A nanobody against a Campylobacter Thoeris anti-defense 2-like protein

The starting design is a 122-residue nanobody that lies across strands and a helix of its target, a Thoeris anti-defense 2-like domain-containing protein from an unclassified Campylobacter. All structures and binding outcomes described here come from computation, not from experiment.

Target sequence: MKIYEVLNQNKRGMGYFRSSWNIHAFIQMSYTSGIYTLYEVRDTELFKSPFEFSQEDIDASDWQVDNLCALESKLLSIQEANKNKAS

Starting nanobody: QVQLVESGGGVVQAGGSLRLSCAASGSISNIDFMAWYRQAPGNVRRLVAAIFVGDGIINYEDSVRGRFTISRDNAENTVSLQMNSLKPEDTAIYYCNVRISPEGSNKILVSWGQGTQVTVSS

Folding the sequences together gives this model.
Amino acid sequence: MKIYEVLNQNKRGMGYFRSSWNIHAFIQMSYTSGIYTLYEVRDTELFKSPFEFSQEDIDASDWQVDNLCALESKLLSIQEANKNKAS
Amino acid sequence: QVQLVESGGGVVQAGGSLRLSCAASGSISNIDFMAWYRQAPGNVRRLVAAIFVGDGIINYEDSVRGRFTISRDNAENTVSLQMNSLKPEDTAIYYCNVRISPEGSNKILVSWGQGTQVTVSS
């Protein structure tokens, strides 16, 4: 889907991601500020940062949506796997 | 920096109820996510219920929806899991989990409780 298509389904408790991110990241909009936050795993650590759509993101057709709890669990699983690999 | 103390586990008959509690202490001013996970023998740890503190959004694993209720108290330092209509398949170690987003950092810190055993007998 294009980003506009997934955002038109705007529901509370949802996060958005691109398939090319290989479940290493997702974005969430704050309903109080309207700002998007990127949550990502980099190596063995979790990070959050402000997110703004690039032209590549707007042009992409690999946008997907899932439940925030599922996305959080996926990031945690990747972090744990990376920690085991780093040892 | 954050200490989590879990309580409320035990042995209960099928159809019964238990209430788990998790008290957070230490550097707790920037908690933005509170959750319960569980791990049954031979399985990976899986999310049961979560609260996203900023938006107040609550979500549940499908197998517990309608039976379990996650809540936090007015002090925002305790997260609880009310478990009703318990089934033998709910038998697991239950873990409290919090995420902290420290001010001035984009790094997320993850903290886990020690786990509390819940055993549901038929």

Residues are numbered sequentially along each chain, not by an antibody scheme. The nanobody's CDR3 runs alongside the target strand from E45 to K48, with binder N106 and I108 hydrogen bonding backbone to backbone with target K48 and L46. Salt bridges join binder D32 to target K48, binder R99 to target E72, and binder K107 to target E45. Framework residues Y37, L47 and W112 cover the target helix at C69 and L76, while CDR2 reaches from that helix to the target loop at R12 and G13. Each variant is compared with the reference, the best design so far, which is initially this one.

The variant I57Y/N106Q/I108V is predicted to be neutral. In CDR2, the tyrosine adds target R12 to the existing contact with G13. In CDR3, the glutamine loses touch with target F47, the shorter valine no longer reaches target Y39, and binder K107 loses its salt bridge. The backbone pairing survives, which may be why the changes are tolerated, but the reference stays as it is.

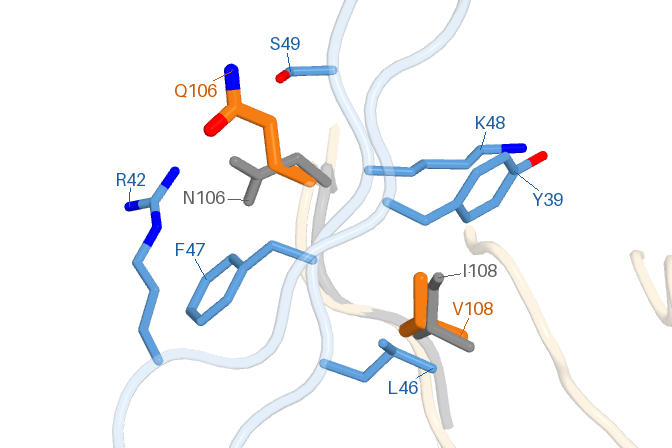
I108V and N106Q near target Y39, L46, F47 and K48, with old side chains in gray, new ones in orange and target residues in blue. Throughout, dashed lines are the polar contacts of just the one model drawn; a bond that most other predictions lack is treated as absent in the text.

With N106T alone, predicted affinity holds level. Threonine gives up the asparagine's contact with target F47 but keeps the main-chain hydrogen bond to target K48, a bond that needs no particular side chain. The change is not kept.

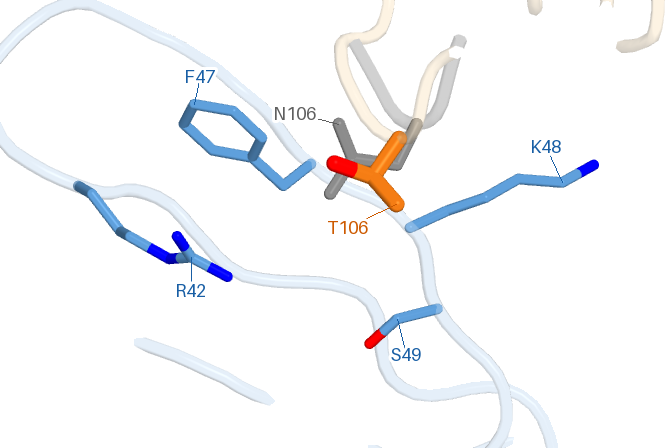
N106T beside target R42, F47, K48 and S49.

E103P is predicted to be neutral and is set aside. Neither glutamate nor proline at this CDR3 position makes a lasting contact with the target, so removing the charge and restricting the backbone apparently matter little here.

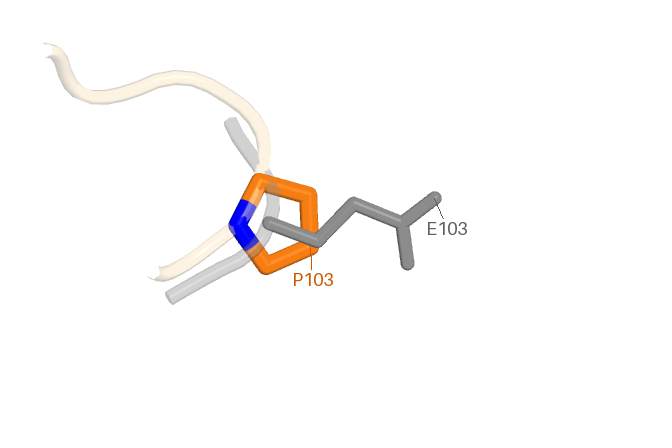
E103P, with no target residue close enough to be drawn.

F52W leaves predicted affinity about the same. The CDR2 phenylalanine rests against L68 and E72 of the target helix, and the larger tryptophan extends that contact to target Q28 and Y39. There is room for a bigger ring, but covering more surface brings no evident benefit, and the reference retains phenylalanine.

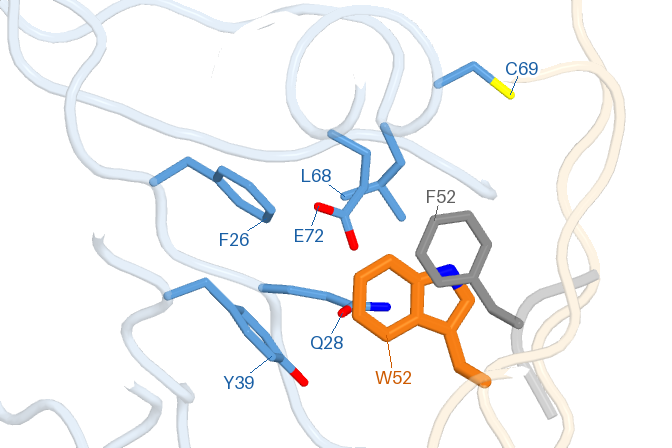
F52W among target Q28, Y39, L68 and E72.

Predicted affinity rises with V110N, which becomes the reference. The CDR3 valine only grazes target L46, L76 and Q79, and asparagine just brushes L46 and Q79, so local contacts do not explain the gain. The differences lie in and around CDR2: binder D55 gains a hydrogen bond to the backbone of target Y31, N59 meets target G13, and the backbone of Y60 bonds to target N67, while F52 loses contact with target E72. A small shift in how the nanobody sits may be responsible.

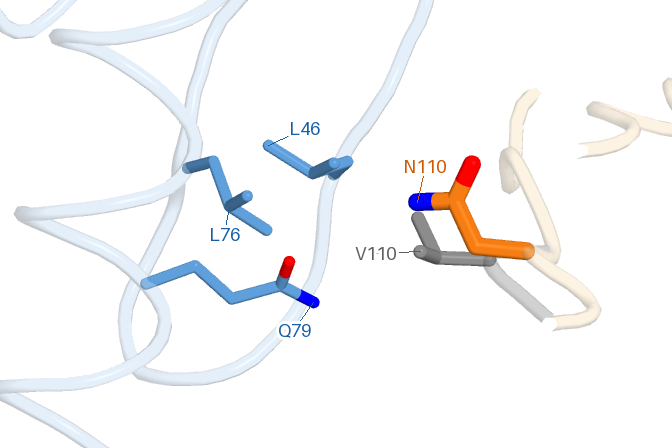
V110N near target L46, L76 and Q79.

F52Y is predicted to be beneficial and is carried forward. In the reference, phenylalanine touches target Q28 and L68. Tyrosine keeps these, adds target Y39 and E72, and hydrogen bonds to the E72 carboxylate. Binder R99 also comes against target L46, although D55 loses hydrogen bonds to target Y31 and T32, and S101 loses its bond to target K48. Since tryptophan reached the same target residues without a gain, the hydroxyl's bond is the likely advantage.

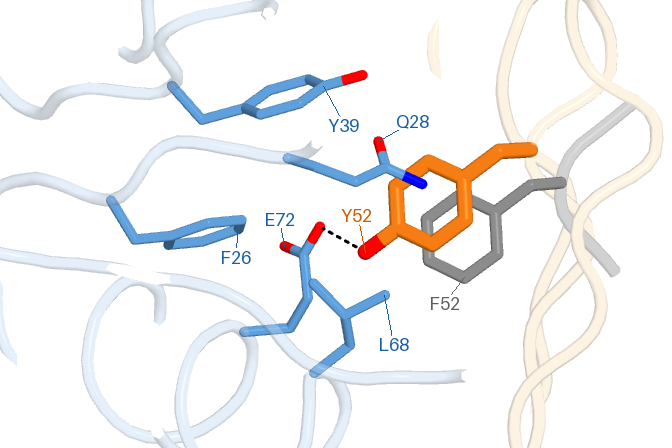
F52Y among target Q28, Y39, L68 and E72.

Combining D55N/I108L/N110Y produces no clear change in predicted affinity. Asparagine at binder position 55 loses the aspartate's hydrogen bond to target S30. Leucine keeps the backbone pairing but not the contact with target F47, and tyrosine at 110 settles against target L46 and L76. Gains and losses may cancel, though this variant cannot separate them, and it is not adopted.

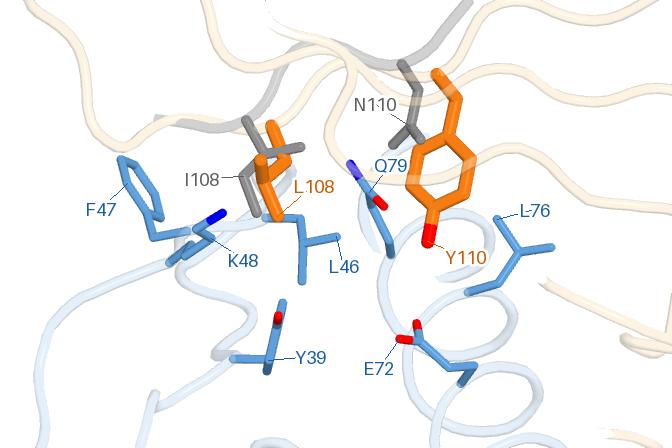
I108L and N110Y with target Y39, L46, F47, K48, L76 and Q79.

With D32Y, predicted affinity falls sharply. The CDR1 aspartate forms a salt bridge with target K48, whereas tyrosine simply lies against K48 and target Y39. Binder S101 gains contact with the lysine, and R99 loses contact with target L46. An uncharged ring appears to be a poor substitute for a carboxylate beside this positive charge, and the reference keeps D32.

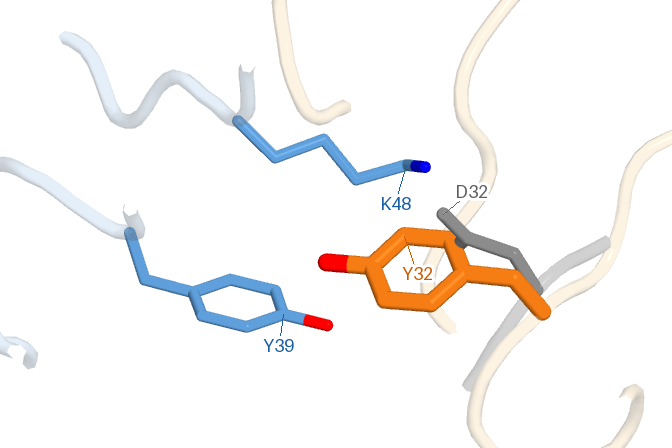
D32Y beside target Y39 and K48.

On its own, I108L is predicted to be beneficial, and it joins V110N and F52Y in the reference. Both isomers touch target Y39, L46, F47 and K48 and hydrogen bond to the L46 backbone, while binder Y52 actually loses contact with target Q28 and Y39. The contacts therefore do not account for the gain; leucine, which branches farther from the backbone, may simply fit better. The result suggests that D55N, N110Y or both masked this benefit earlier.

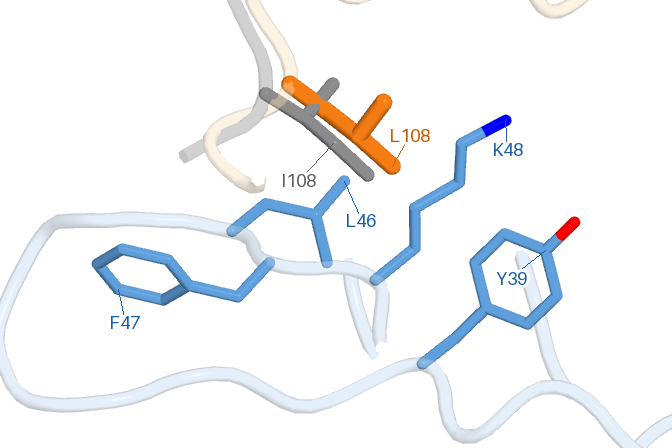
I108L against target Y39, L46, F47 and K48.

K107R has little effect on predicted affinity. In the current reference, the CDR3 lysine lies along target E45 and F47 without a salt bridge. Arginine keeps those contacts and pairs with E45, but the change is not retained. An ion pair open to water often yields little, because both charges are already well solvated, and that may apply here.

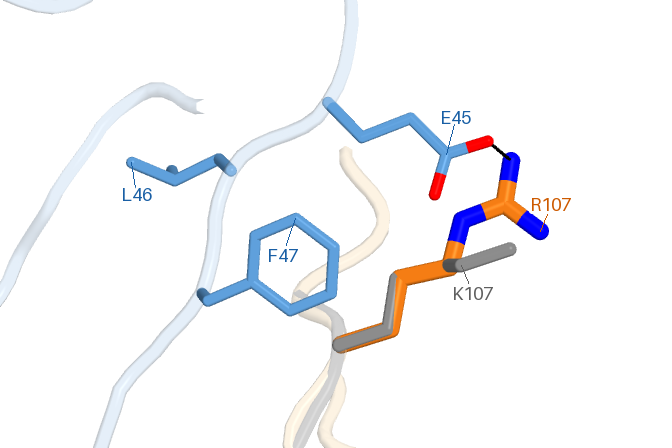
K107R beside target E45, L46 and F47.

Applied to this newer reference, N106T is again predicted to be neutral. As before, the contact with target F47 goes and the backbone bond to target K48 remains. Binder E61 also comes to touch target C69, to no apparent advantage, and asparagine stays.

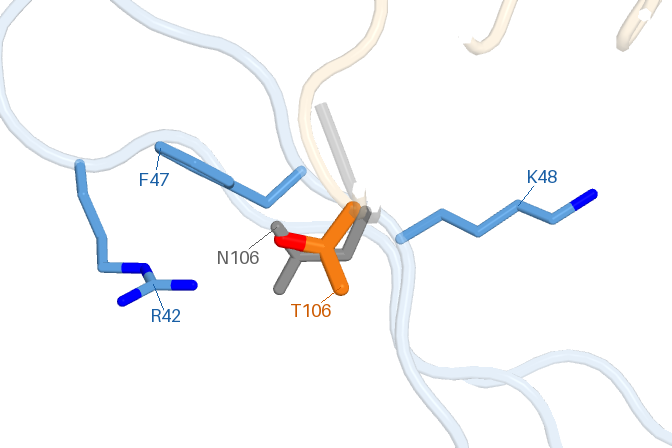
N106T near target R42, F47 and K48.

Predicted affinity is essentially unchanged by Y52R. Arginine replaces the tyrosine's hydrogen bond to target E72 with a salt bridge. Nearby, binder N59 gains contact with target L68, but D55 loses its hydrogen bond to target S30, and N59 and Y60 lose theirs to target N67. Tyrosine remains in the reference, yet the tie suggests that a polar partner for E72 matters more at this position than a ring.

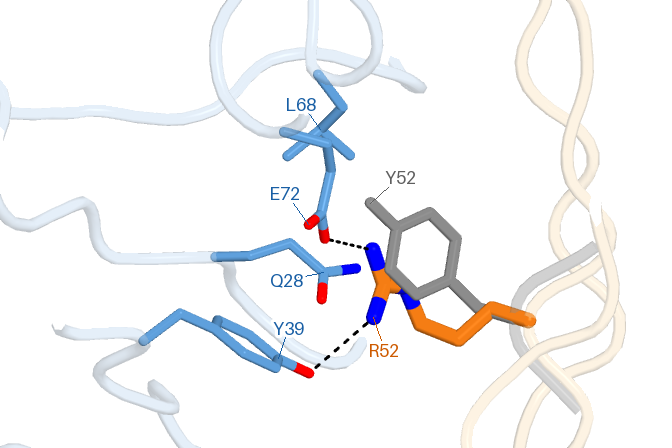
Y52R with target Q28, Y39, L68 and E72.

D55I/R99D/S101N is predicted to be strongly deleterious and is discarded. The variant has no reliable modelled placement on the target, so only the old contacts can guide an explanation. Binder D55 hydrogen bonds to target S30 and T32, which an isoleucine side chain cannot do, and S101 only skims target K48. Binder R99 touches target L46 and pairs with target E72, so aspartate would put like charges near each other. That reversal is a plausible cause, but none of the changes is isolated.

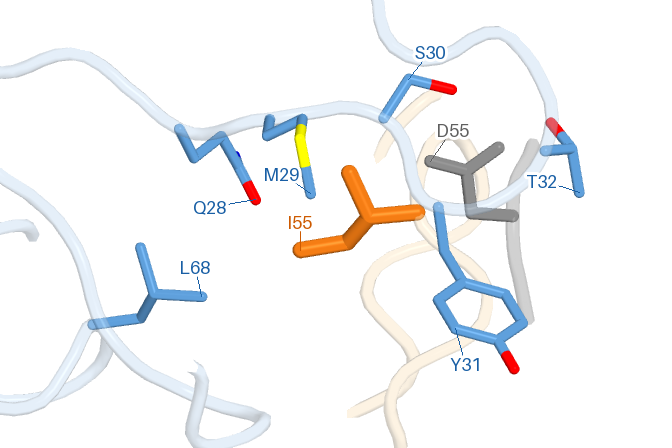
D55I with target Q28, S30, Y31 and T32.

For N106D, predicted affinity stays about where it was, and the reference stands. Like glutamine and threonine, aspartate loses the contact with target F47 and preserves the backbone bond to target K48. Its negative charge forms no salt bridge with that lysine, consistent with a position that works mainly through its main chain.

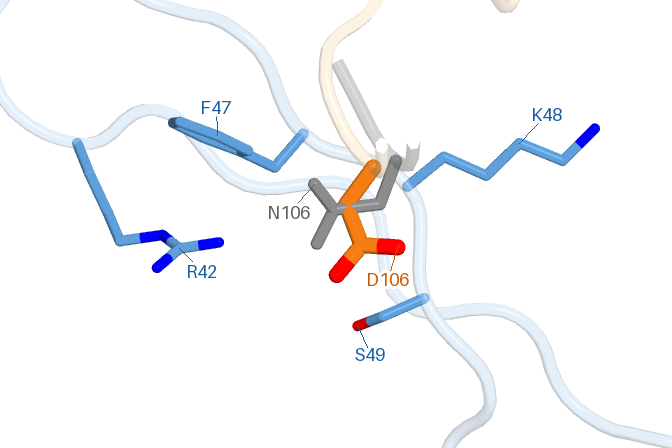
N106D beside target R42, F47, K48 and S49.

I57R is predicted to be neutral. The CDR2 isoleucine now rests against target Y31, and arginine keeps this contact while hydrogen bonding to target Q28 and the backbone of target M29. Binder N59 meanwhile trades its hydrogen bond to target N67 for contact with target L68. The new bonds may merely offset that loss and the cost of ordering a long side chain, and the change is left behind.

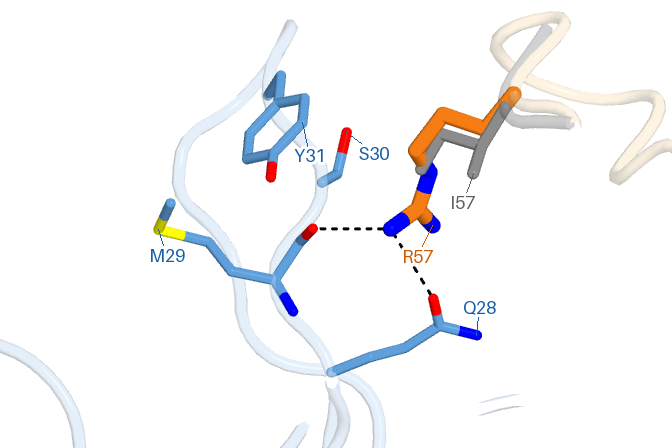
I57R beside target Q28, M29, S30 and Y31.

Predicted affinity rises with F33L/I57L/K107R, and all three changes enter the reference. In CDR1, leucine gives up the phenylalanine's contact with target E72 and finds no stable replacement. Leucine at 57 touches target G13 as well as Y31, and arginine at 107 forms a salt bridge with target E45. Elsewhere, binder D32 sits closer against target K48, Y52 regains target Q28, and N59 bonds to the backbone of target G13, while D55 loses its bond to target S30. K107R alone was neutral, which points toward the leucines or the combination without singling out any change.

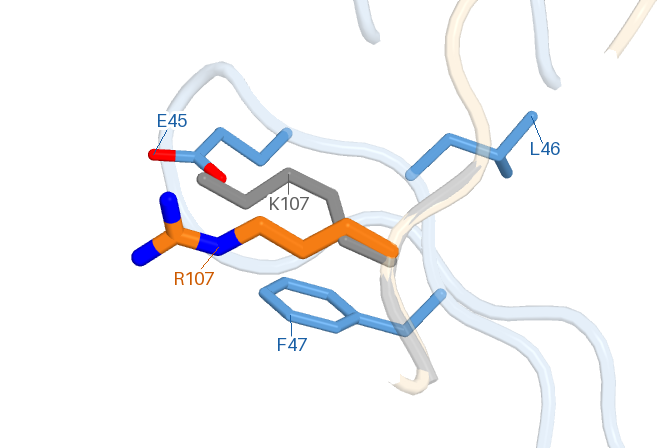
K107R with target E45, L46 and F47.

S101E brings no appreciable shift in predicted affinity and is not adopted. The CDR3 serine is only marginally in contact with target K48, and glutamate forms a salt bridge to it. However, binder D32 loses its close packing with that lysine, and L108 loses contact with target F47. Because D32 already pairs with K48, another carboxylate may have little to add.

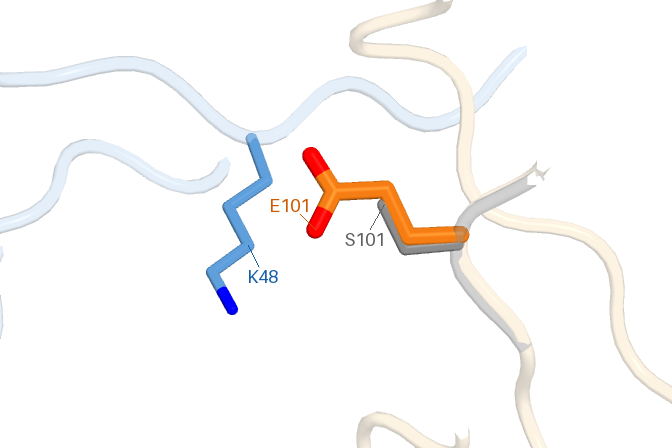
S101E beside target K48.

On the current reference, D32Y is once more predicted to be strongly deleterious. Tyrosine touches only target Y39, forfeiting both the salt bridge and the packing with target K48. Binder R99 and Y52 lose contact with target L46 and Q28, respectively, and new contacts from binder L57 to target R12 and from N59 to target C69 do not compensate. A large loss in both backgrounds supports the importance of the aspartate, which stays.

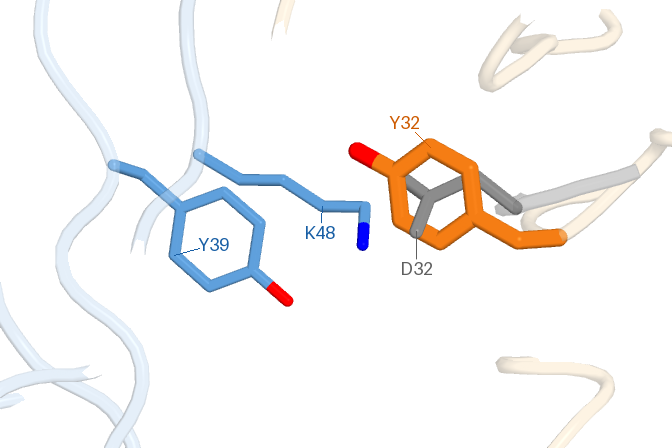
D32Y near target Y39 and K48.

Predicted affinity falls steeply with Y52R/D55Y/L108I, so the reference is retained. Arginine at 52 pairs with target E72 but loses target Q28. Tyrosine at 55 leaves target Y31 to touch S30 and hydrogen bond to target T37, and binder N59 loses its bonds to target G13 and N67. Isoleucine at 108 keeps the same partners but undoes an earlier beneficial change. That reversal and the rearranged CDR2 may both contribute, and their shares cannot be assigned.

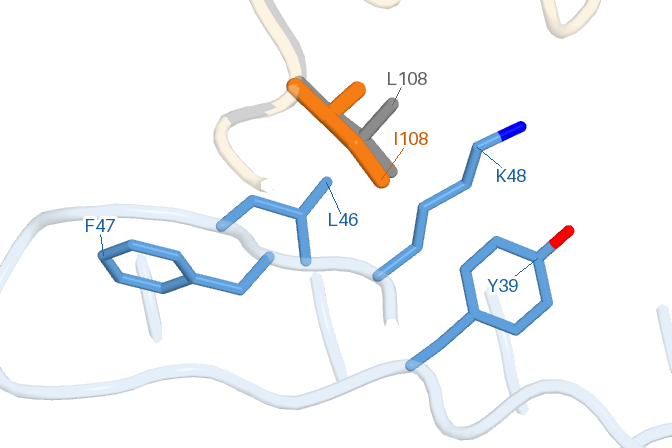
L108I against target Y39, L46, F47 and K48.

The best design overall is thus F33L/F52Y/I57L/K107R/I108L/V110N. Its predicted affinity is far higher than that of the starting nanobody, and its interface is modelled with confidence.

Final nanobody: QVQLVESGGGVVQAGGSLRLSCAASGSISNIDLMAWYRQAPGNVRRLVAAIYVGDGLINYEDSVRGRFTISRDNAENTVSLQMNSLKPEDTAIYYCNVRISPEGSNRLLNSWGQGTQVTVSS

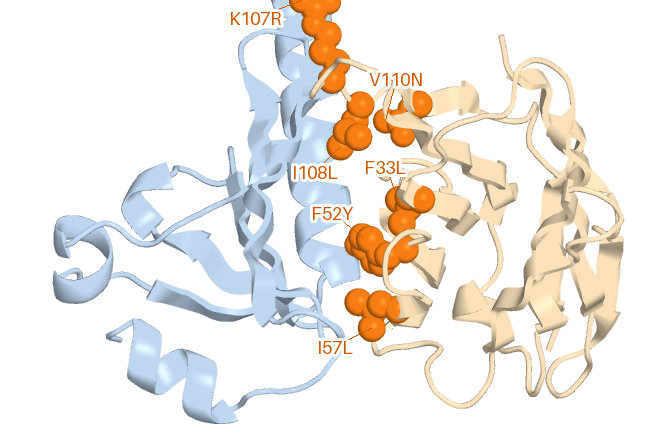
The whole final complex, with the target in pale blue, the binder in pale orange and side chains that differ from the start as orange spheres.

Against this target, the predictions favor a binder that pairs its CDR3 backbone with the target strand at L46 and K48 and supplies partners for target K48 and E72. Binder position 32 is best served by aspartate, facing K48. Target E72 is met by arginine at binder position 99 and by a hydrogen bond donor at 52, where tyrosine outperforms phenylalanine and arginine can stand in as a single change. At 108, leucine is preferred over isoleucine for the patch formed by target Y39, L46 and F47.

Around this core, the favored design has asparagine at 110 and, as a group, leucines at 33 and 57 with arginine at 107. Binder D55, N59, Y60 and D62 hydrogen bond to target Y31, G13 and N67, while framework Y37, L47 and W112 cover the helix. Binder positions 103 and 106 tolerate the substitutions tried, and added salt bridges from 101 or 107 do little alone. The predictions argue against trading D32 for an aromatic ring and, less specifically because other changes came with them, against an acid at 99 or a bulky hydrophobic side chain at 55.